Side-chain swaps in an antibody Fv against a bacterial nucleotidyltransferase domain

A protein surface rich in charged side chains poses a chemical problem: a binder must replace the water around those groups while finding enough nonpolar surface to grip. The site studied here, on a bacterial polymerase beta nucleotidyltransferase domain-containing protein, combined basic helical residues, acidic strand residues and a few hydrophobic side chains. All structures, and every gain, loss or unchanged result, were estimated by computation rather than measured.

Target: MRRFGLEENDIQAICSVFARHPQVDQAILYGSRAKGDYKNGSDIDLTLLGSEDLTLKALYRIMDDIDDLLLPYTFDLSIFQHISDPDVIDHIRRVGVVFYEKGEVVPEPA

Starting Fv: VH: EVKLEESGGGLVQPGGSMKLSCAASGFTFSRHFMDWVRQSPEKGLEWVAEILSKGWNYATNYAESVKGRFTISRDDSRSVVYLQMNNLKPEDTGIYYCTGNKFRYWGQGTTLTVSS VL: DIVLTQSPASLAVSLGQRATISCRASESVDDEGIDLLNWFQQKAGQPPKFLIYAASELNSGVPARFSGSGSGTDFSLIIHPVEEDDTAVYFCQQTLSYPLTFGGGTKLEIK

Co-folded model of the target and the binder:
């Protein structure tokens, strides 16, 4: 079964990485995969919301853990509170889909 | 099962006030945007107000026709969204729907009638 | 405000045939290649039901006989084959800019 152009097992693996990092409250998917339309090699655009402990250093550790999954995708991860471009913020608001929620096992259904 | 249940509608005179409530269950309420949408025979479906989630600092947005008169708010601990409506006008008459998760979840609506 | 104009206001379609409902936006609803245009179905006495997002993406559980097309300002909801259960009013909605707006609705009846 596929959501966002991803296999369910891959979604669960990515969400398990976020679950190991308690400073992450949500991961929001945006860009072309949030539409449900994607091409091979399309980035997985995720922005993280979380506590004050969600620092750039924490983000790099999360990226390392995702890289260790050896998935055939390119990830573009950011911390939402660090985004200053209002056009990017508005885009995420308009199209963003909750991919992971702290305390939930599966991503938000479409 | 997701449920949204509106309450608080009724008959009110022009210039009056009313507060609508919407109780939510079956999803993680605090992490979702919530909206009010109203419907009348004259205007069809009309978006009224939106309140964003905690991660978005509970930002609010209003239709121009209700700005300054209506206030959307939420209580995440009780999983409730509210619509405080002041200085009501006959054109505010309609069915008020609570809706969430970018319009994927809808309540059954509560009817507001503003008439002398 | 982005005005959504639906046409026709009503249509009657024979069982098993194609129904096409139009929605025209007064301004483009494109956000970086994503058309922020939703479709809803509303049966008598019920709230709207979310059908399609991003102009063409079916919501989970929506039958494949529903499809959406179009881009920019001109959009269509297509129902093929039409079934008796499809008797409803259909609304488009844009979510590009505040205020969020709906079309005026199109009533579909099965002959």
């Amino acid at each position: 079964m596929r959501r966002f152009g991803l296999e369910e097992n891959d979604i669960q693996a990515i969400c398990s990485v976020f679950a190991r990092h308690p400073q992450v409250d949500q991961a929001i998917l945006y860009g072309s995969r949030a539409k449900g339309d994607y091409k091979n090699g399309s980035d997985i655009d995720l922005t993280l919301l979380g506590s004050e402990d969600l620092t750039l250093k924490a983000l790099y550790r999360i990226m390392d853990d995702i890289d260790d999954l050896l998935l055939p995708y390119t990830f573009d991860l950011s911390i939402f509170q660090h985004i200053s471009d209002p056009d990017v913020i508005d885009h995420i608001r308009r199209v963003g889909v909750v991919f992971y929620e702290k305390g939930e096992v599966v991503p938000e259904p479409a | 099962e997701v449920k949204l249940e509106e309450s608080g509608g009724g008959l009110v005179q022009p210039g009056g006030s009313m507060k609508l409530s919407c109780a939510a269950s079956g999803f993680t309420f605090s992490r979702h945007f919530m909206d009010w949408v109203r419907q009348s025979p004259e205007k069809g479906l009309e978006w009224v107000a939106e309140i964003l989630s905690k991660g978005w600092n509970y930002a609010t947005n209003y239709a121009e026709s209700v700005k300054g008169r209506f206030t959307i708010s939420r209580d995440d601990s009780r999983s409730v969204v509210y619509l405080q409506m002041n200085n009501l006008k006959p054109e505010d008459t309609g069915i008020y729907y609570c809706t969430g998760n970018k319009f994927r979840y809808w309540g059954q609506g509560t009817t507001l009638t503003v008439s002398s | 405000d982005i005005v959504l104009t639906q046409s026709p206001a009503s249509l009657a379609v024979s069982l098993g045939q194609r129904a096409t409902i139009s929605c025209r936006a007064s301004e483009s609803v494109d956000d970086e290649g994503i058309d922020l245009l939703n479709w809803f179905q509303q049966k008598a006495g019920q709230p709207p039901k979310f059908l399609i997002y991003a102009a063409s993406e079916l919501n989970s559980g929506v039958p494949a006989r529903f499809s959406g097309s179009g881009s920019g300002t001109d959009f269509s909801l297509i129902i093929h084959p039409v079934e008796e259960d499809d008797t409803a009013v259909y609304f488009c909605q844009q979510t590009l800019s505040y205020p969020l707006t709906f079309g005026g609705g199109t009533k579909l009846e099965i002959k």

Binder residues are labelled VH or VL and numbered sequentially along each chain. Each variant was compared with the template, the best design up to that point.

Variant 1. VL Ser56→Asn with VL Tyr98→Ile was predicted to impair binding severely. Ser56 had made no lasting contact, whereas Tyr98, in CDR-L3, had lain against target Arg93 and hydrogen-bonded to it. Isoleucine cannot supply that bond, but the variant could not be placed reliably, so the cause remained uncertain.

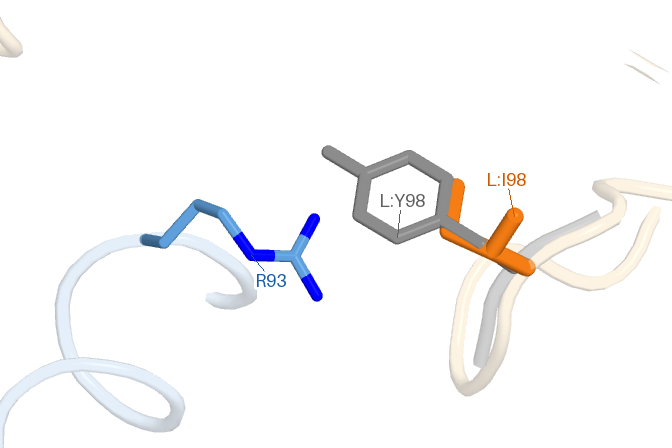
VL Tyr98→Ile beside target Arg93, with the old side chain in gray, the new one in orange and the target in blue. Each close-up shows one of several predicted models, with close polar atoms joined by dashes; the text counts only contacts that most of the models share.

Variant 2. With VH Phe33→Glu and VL Thr95→Tyr, predicted binding was much weaker. Phe33, in CDR-H1, had rested against target Arg93, while Thr95 only grazed target Arg94. No dependable structure emerged. Glutamate may have been a poor substitute for a ring despite its complementary charge, or tyrosine may have been too bulky.

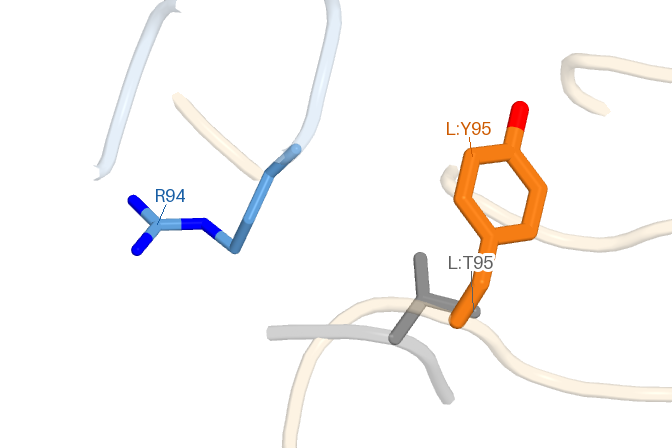
VL Thr95→Tyr with target Arg94.

Variant 3. VH His32→Arg and VH Asn101→Arg had a negative predicted effect. His32 had only brushed target Glu101, and Asn101, in CDR-H3, had no persistent contact. Arginine might have paired with the glutamate, but the binding geometry was too uncertain to tell.

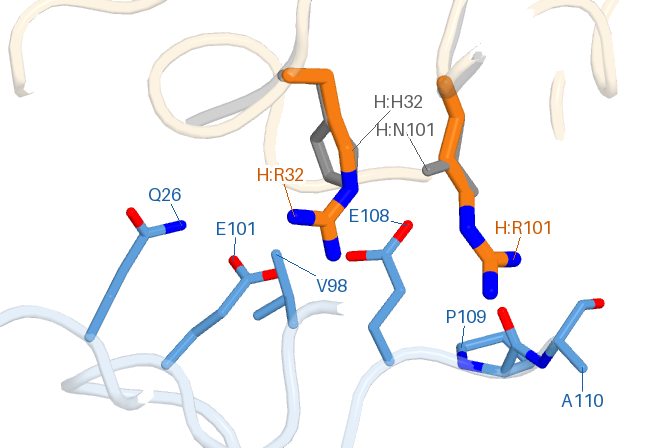
VH Asn101→Arg and VH His32→Arg, overlaid on the template's pose, near target Gln26, Val98 and Glu101.

Variant 4. Computed binding went down sharply with VH Trp56→Phe and VL Asp31→Trp. Trp56, in CDR-H2, had covered target Phe80, Ile89, Ile92 and Arg93. Asp31, in CDR-L1, had formed a hydrogen bond to target His91 and a salt bridge to target Arg94. No trustworthy complex was obtained, though tryptophan could not have preserved the salt bridge.

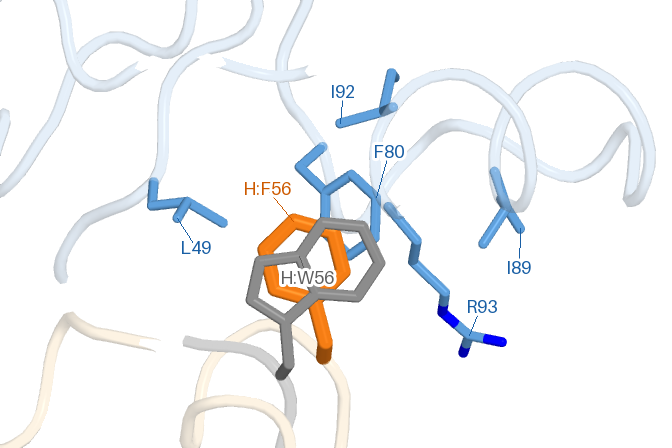
VH Trp56→Phe among target Leu49, Phe80, Ile89, Ile92 and Arg93.

Variant 5. VH Trp56→Ile with VL Tyr98→Gln gave far weaker predicted binding. Both swaps removed aromatic rings that had flanked target Arg93. Such rings can shelter an arginine's long side chain, which suggested an explanation, but no reliable model was available to check it.

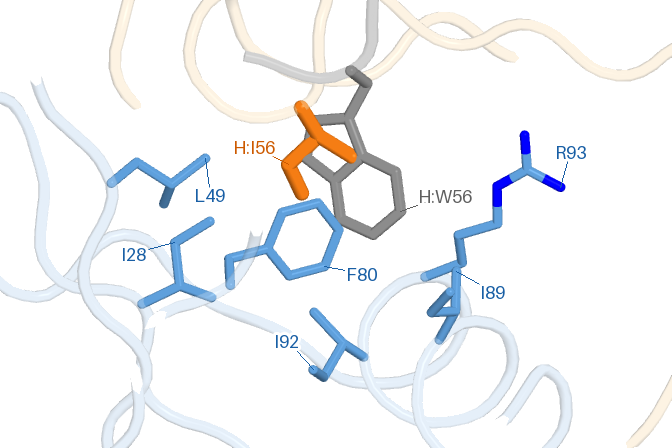
VH Trp56→Ile near target Phe80, Ile89, Ile92 and Arg93.

Variant 6. VH Arg31→Phe with VH Trp56→Phe was predicted to improve binding greatly. Arg31, in CDR-H1, had touched target Gln26 and Glu101 and hydrogen-bonded to the backbone of target Lys102. Phe31 gave up that bond but kept its own backbone bond to Gln26 and spread across target Asp25, Gln26, Glu101 and Lys102, probably using their methylene groups as a nonpolar surface. Phe56 retained target Phe80 and Arg93, exchanging Ile89 and Ile92 for Ile28. Elsewhere, VL Glu32 reached target His91, VL Asp31 shifted its packing to target Val95, and VL Leu96 lost its hold on target Arg94. Neither swap could be credited alone, although the result implicated VL Asp31→Trp in the loss seen in variant 4. This design became the template.

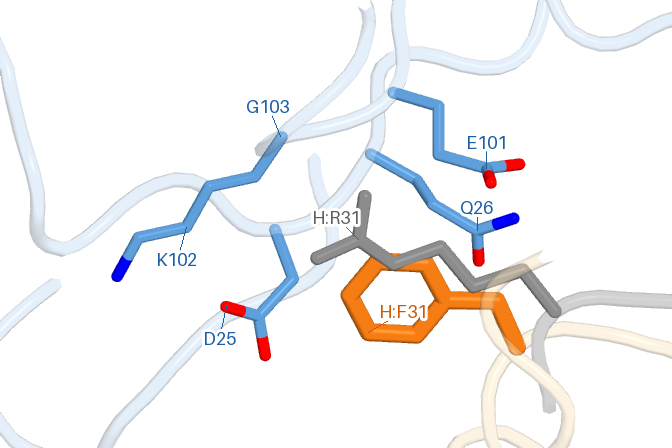
VH Arg31→Phe against target Asp25, Gln26, Glu101 and Lys102.

Variant 7. For VH Phe31→Leu with VL Ile34→Val, computed binding went down. Leu31 kept the backbone bond and the other neighbours but no longer reached target Lys102. Val34 still met target Lys35 and Val95, as isoleucine had. Both side chains were smaller, so reduced coverage was a plausible cause.

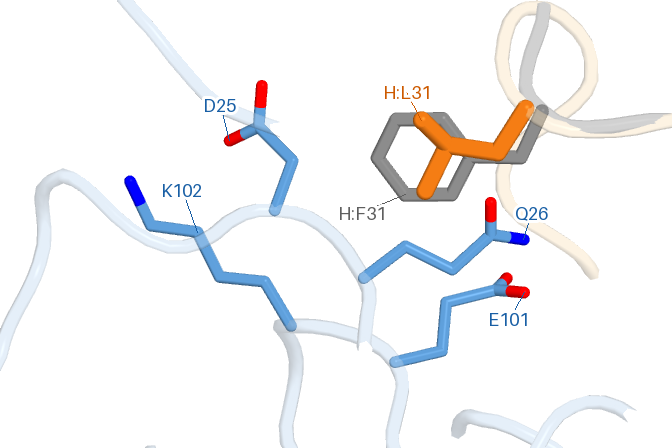
VH Phe31→Leu with target Asp25, Gln26, Glu101 and Lys102.

Variant 8. Pairing VH Phe31→Leu with VL Tyr53→Ile had a strongly negative predicted effect. This time Leu31 missed both target Asp25 and Lys102. Framework residue 53 lost its slight contact with target Val97, and VL Asp31 drew away from target Val95. Leucine again seemed to cover less than phenylalanine, though its share of the loss was not isolated.

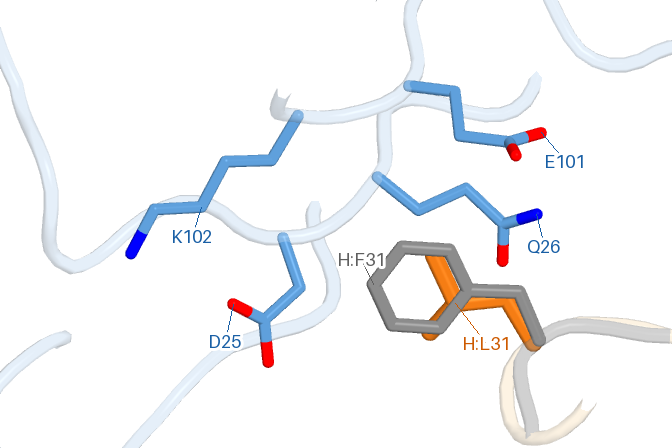
VH Phe31→Leu near target Asp25, Gln26, Glu101 and Lys102.

Variant 9. VH Phe56→Asn and VL Tyr98→Phe were predicted to impair binding markedly. The first put a small polar amide where a ring had met target Ile28, Phe80 and Arg93; the second removed the hydroxyl available to bond with Arg93. Asparagine seemed ill suited to that largely hydrophobic patch, but the variant's position could not be established.

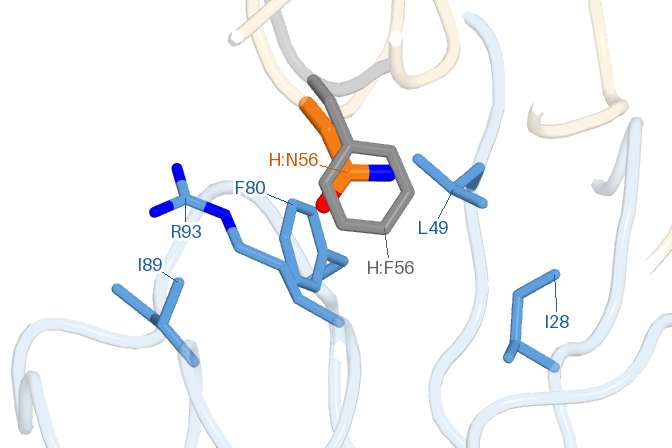
VH Phe56→Asn near target Ile28, Leu49, Phe80 and Arg93.

Variant 10. VL Leu96→Phe with VL Tyr98→Val left predicted binding essentially unchanged. Val98 lost tyrosine's hold on target Arg93. Meanwhile Phe96 settled against target Arg94 and made a backbone hydrogen bond to it, where leucine had only skimmed it. The changes may have offset each other; evidently Tyr98 was dispensable in this setting. The template was retained.

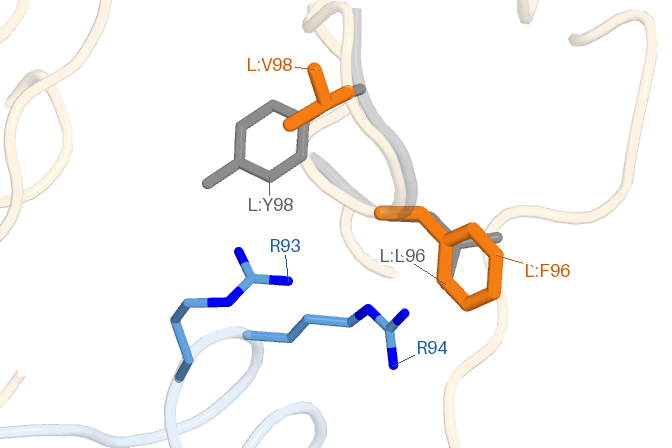
VL Leu96→Phe and VL Tyr98→Val with target Arg93 and Arg94.

Variant 11. With VH Phe31→Asp and VL Asp31→Glu, computed binding fell steeply. VH Asp31 kept its contacts with target Gln26 but lost the ring's wider coverage and brought a negative charge close to target Glu101. VL Glu31 preserved the bond to target His91 and the salt bridge to Arg94. Repulsion and lost packing on the VH side were therefore the likelier causes.

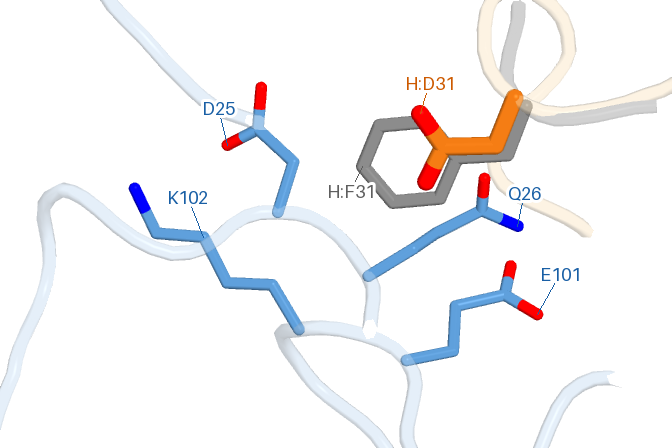
VH Phe31→Asp with target Asp25, Gln26, Glu101 and Lys102.

Variant 12. Predicted binding was far weaker after VH Lys102→Gly and VL Leu96→Asp. That lysine, in CDR-H3, had hydrogen-bonded to the backbone of target Arg93 and Gly96, at a helix end where exposed carbonyls suit a positive charge. Glycine could not replace it. Leu96 had made only marginal contact with target Arg94, and aspartate's role was unclear because no credible arrangement was found.

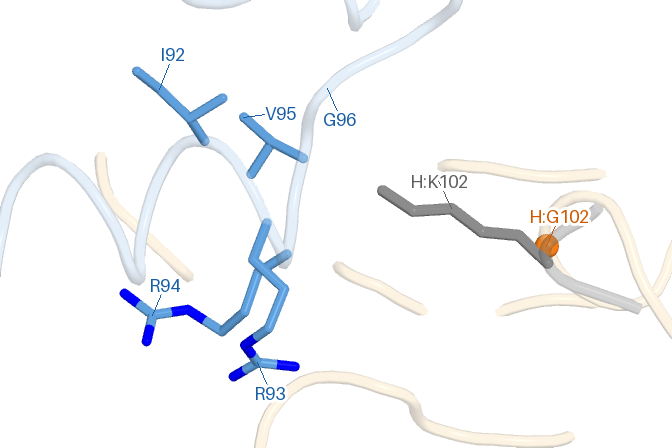
VH Lys102→Gly, overlaid on the template's pose, beside target Ile92 through Gly96.

Variant 13. The predicted effect of VL Glu32→Asn with VL Tyr53→Phe was about neutral. Asn32 touched target His91 more lightly than glutamate had, and residue 53 traded a faint contact with target Val97 for one with Ala34. Both positions appeared tolerant, and neither swap was kept.

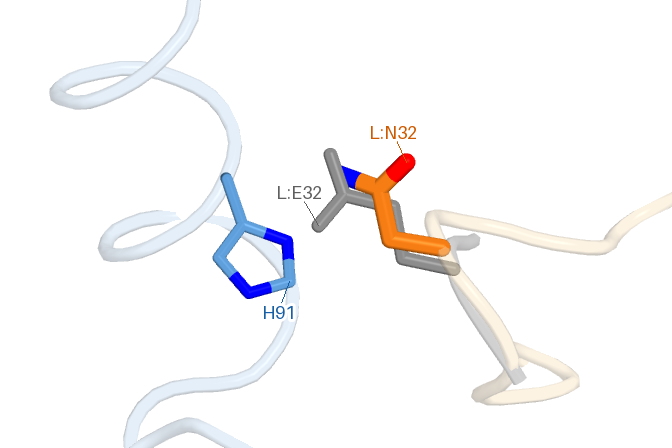
VL Glu32→Asn with target His91.

Variant 14. Computed binding went up with VL Gly33→Lys and VL Tyr53→Ser. Gly33, in CDR-L1, had made a backbone hydrogen bond to target Lys35, which Lys33 merely brushed. Ser53 had no lasting contact. The contacts did not explain the gain, but both swaps passed into the template.

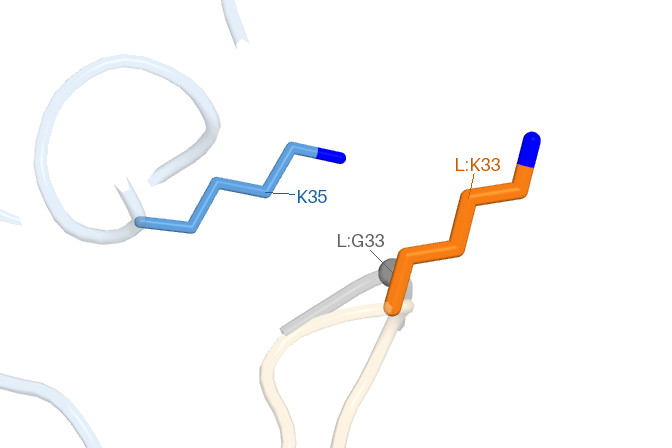
VL Gly33→Lys with target Lys35.

Variant 15. VH Lys102→Arg with VL Leu36→Ile had a large negative predicted effect. Arg102 kept lysine's backbone bonds and added one to target Arg94. However, Ile36, in CDR-L1, only grazed target Arg94 and Val95, where leucine had fitted closely. VH Phe56 also lost contact with target Leu49, and VL Asp31 with Val95. Looser packing may have outweighed the extra bond, with either swap responsible.

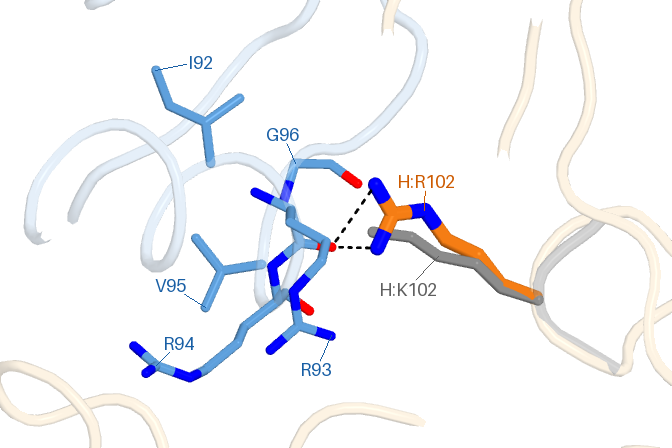
VH Lys102→Arg beside target Ile92 through Gly96.

The best design was variant 14, which carried VH Arg31→Phe, VH Trp56→Phe, VL Gly33→Lys and VL Tyr53→Ser. Its interface was modelled with confidence, and its predicted binding was much stronger than that of the starting Fv.

Final Fv: VH: EVKLEESGGGLVQPGGSMKLSCAASGFTFSFHFMDWVRQSPEKGLEWVAEILSKGFNYATNYAESVKGRFTISRDDSRSVVYLQMNNLKPEDTGIYYCTGNKFRYWGQGTTLTVSS VL: DIVLTQSPASLAVSLGQRATISCRASESVDDEKIDLLNWFQQKAGQPPKFLISAASELNSGVPARFSGSGSGTDFSLIIHPVEEDDTAVYFCQQTLSYPLTFGGGTKLEIK

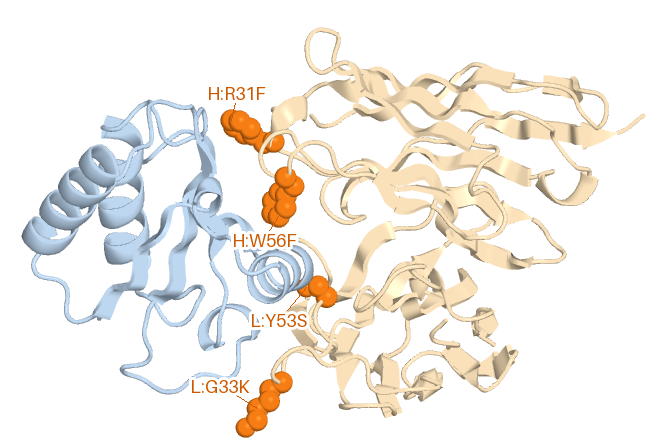
The final complex, with the target in pale blue, the binder in pale orange and the changed side chains as orange spheres.

Taken together, the predictions favored aromatic rings at VH 31, over target Asp25 through Gln26 and Glu101 through Lys102, and at VH 56, against target Leu49, Phe80 and Arg93. VH Phe33 and Leu52 also enclosed Arg93, as did VL Tyr98, which could be given up when VL Phe96 engaged Arg94. The favored polar anchors were VH Lys102 at the helix end and an acid at VL 31 facing target His91 and Arg94, supported by VL Ile34 and Leu36 around target Val95. Because swaps came in pairs, these preferences remained inferences. The predictions argued against an acid beside target Glu101, smaller nonaromatic residues at VH 31 or 56, and extra hydrogen bonds gained at the expense of close packing.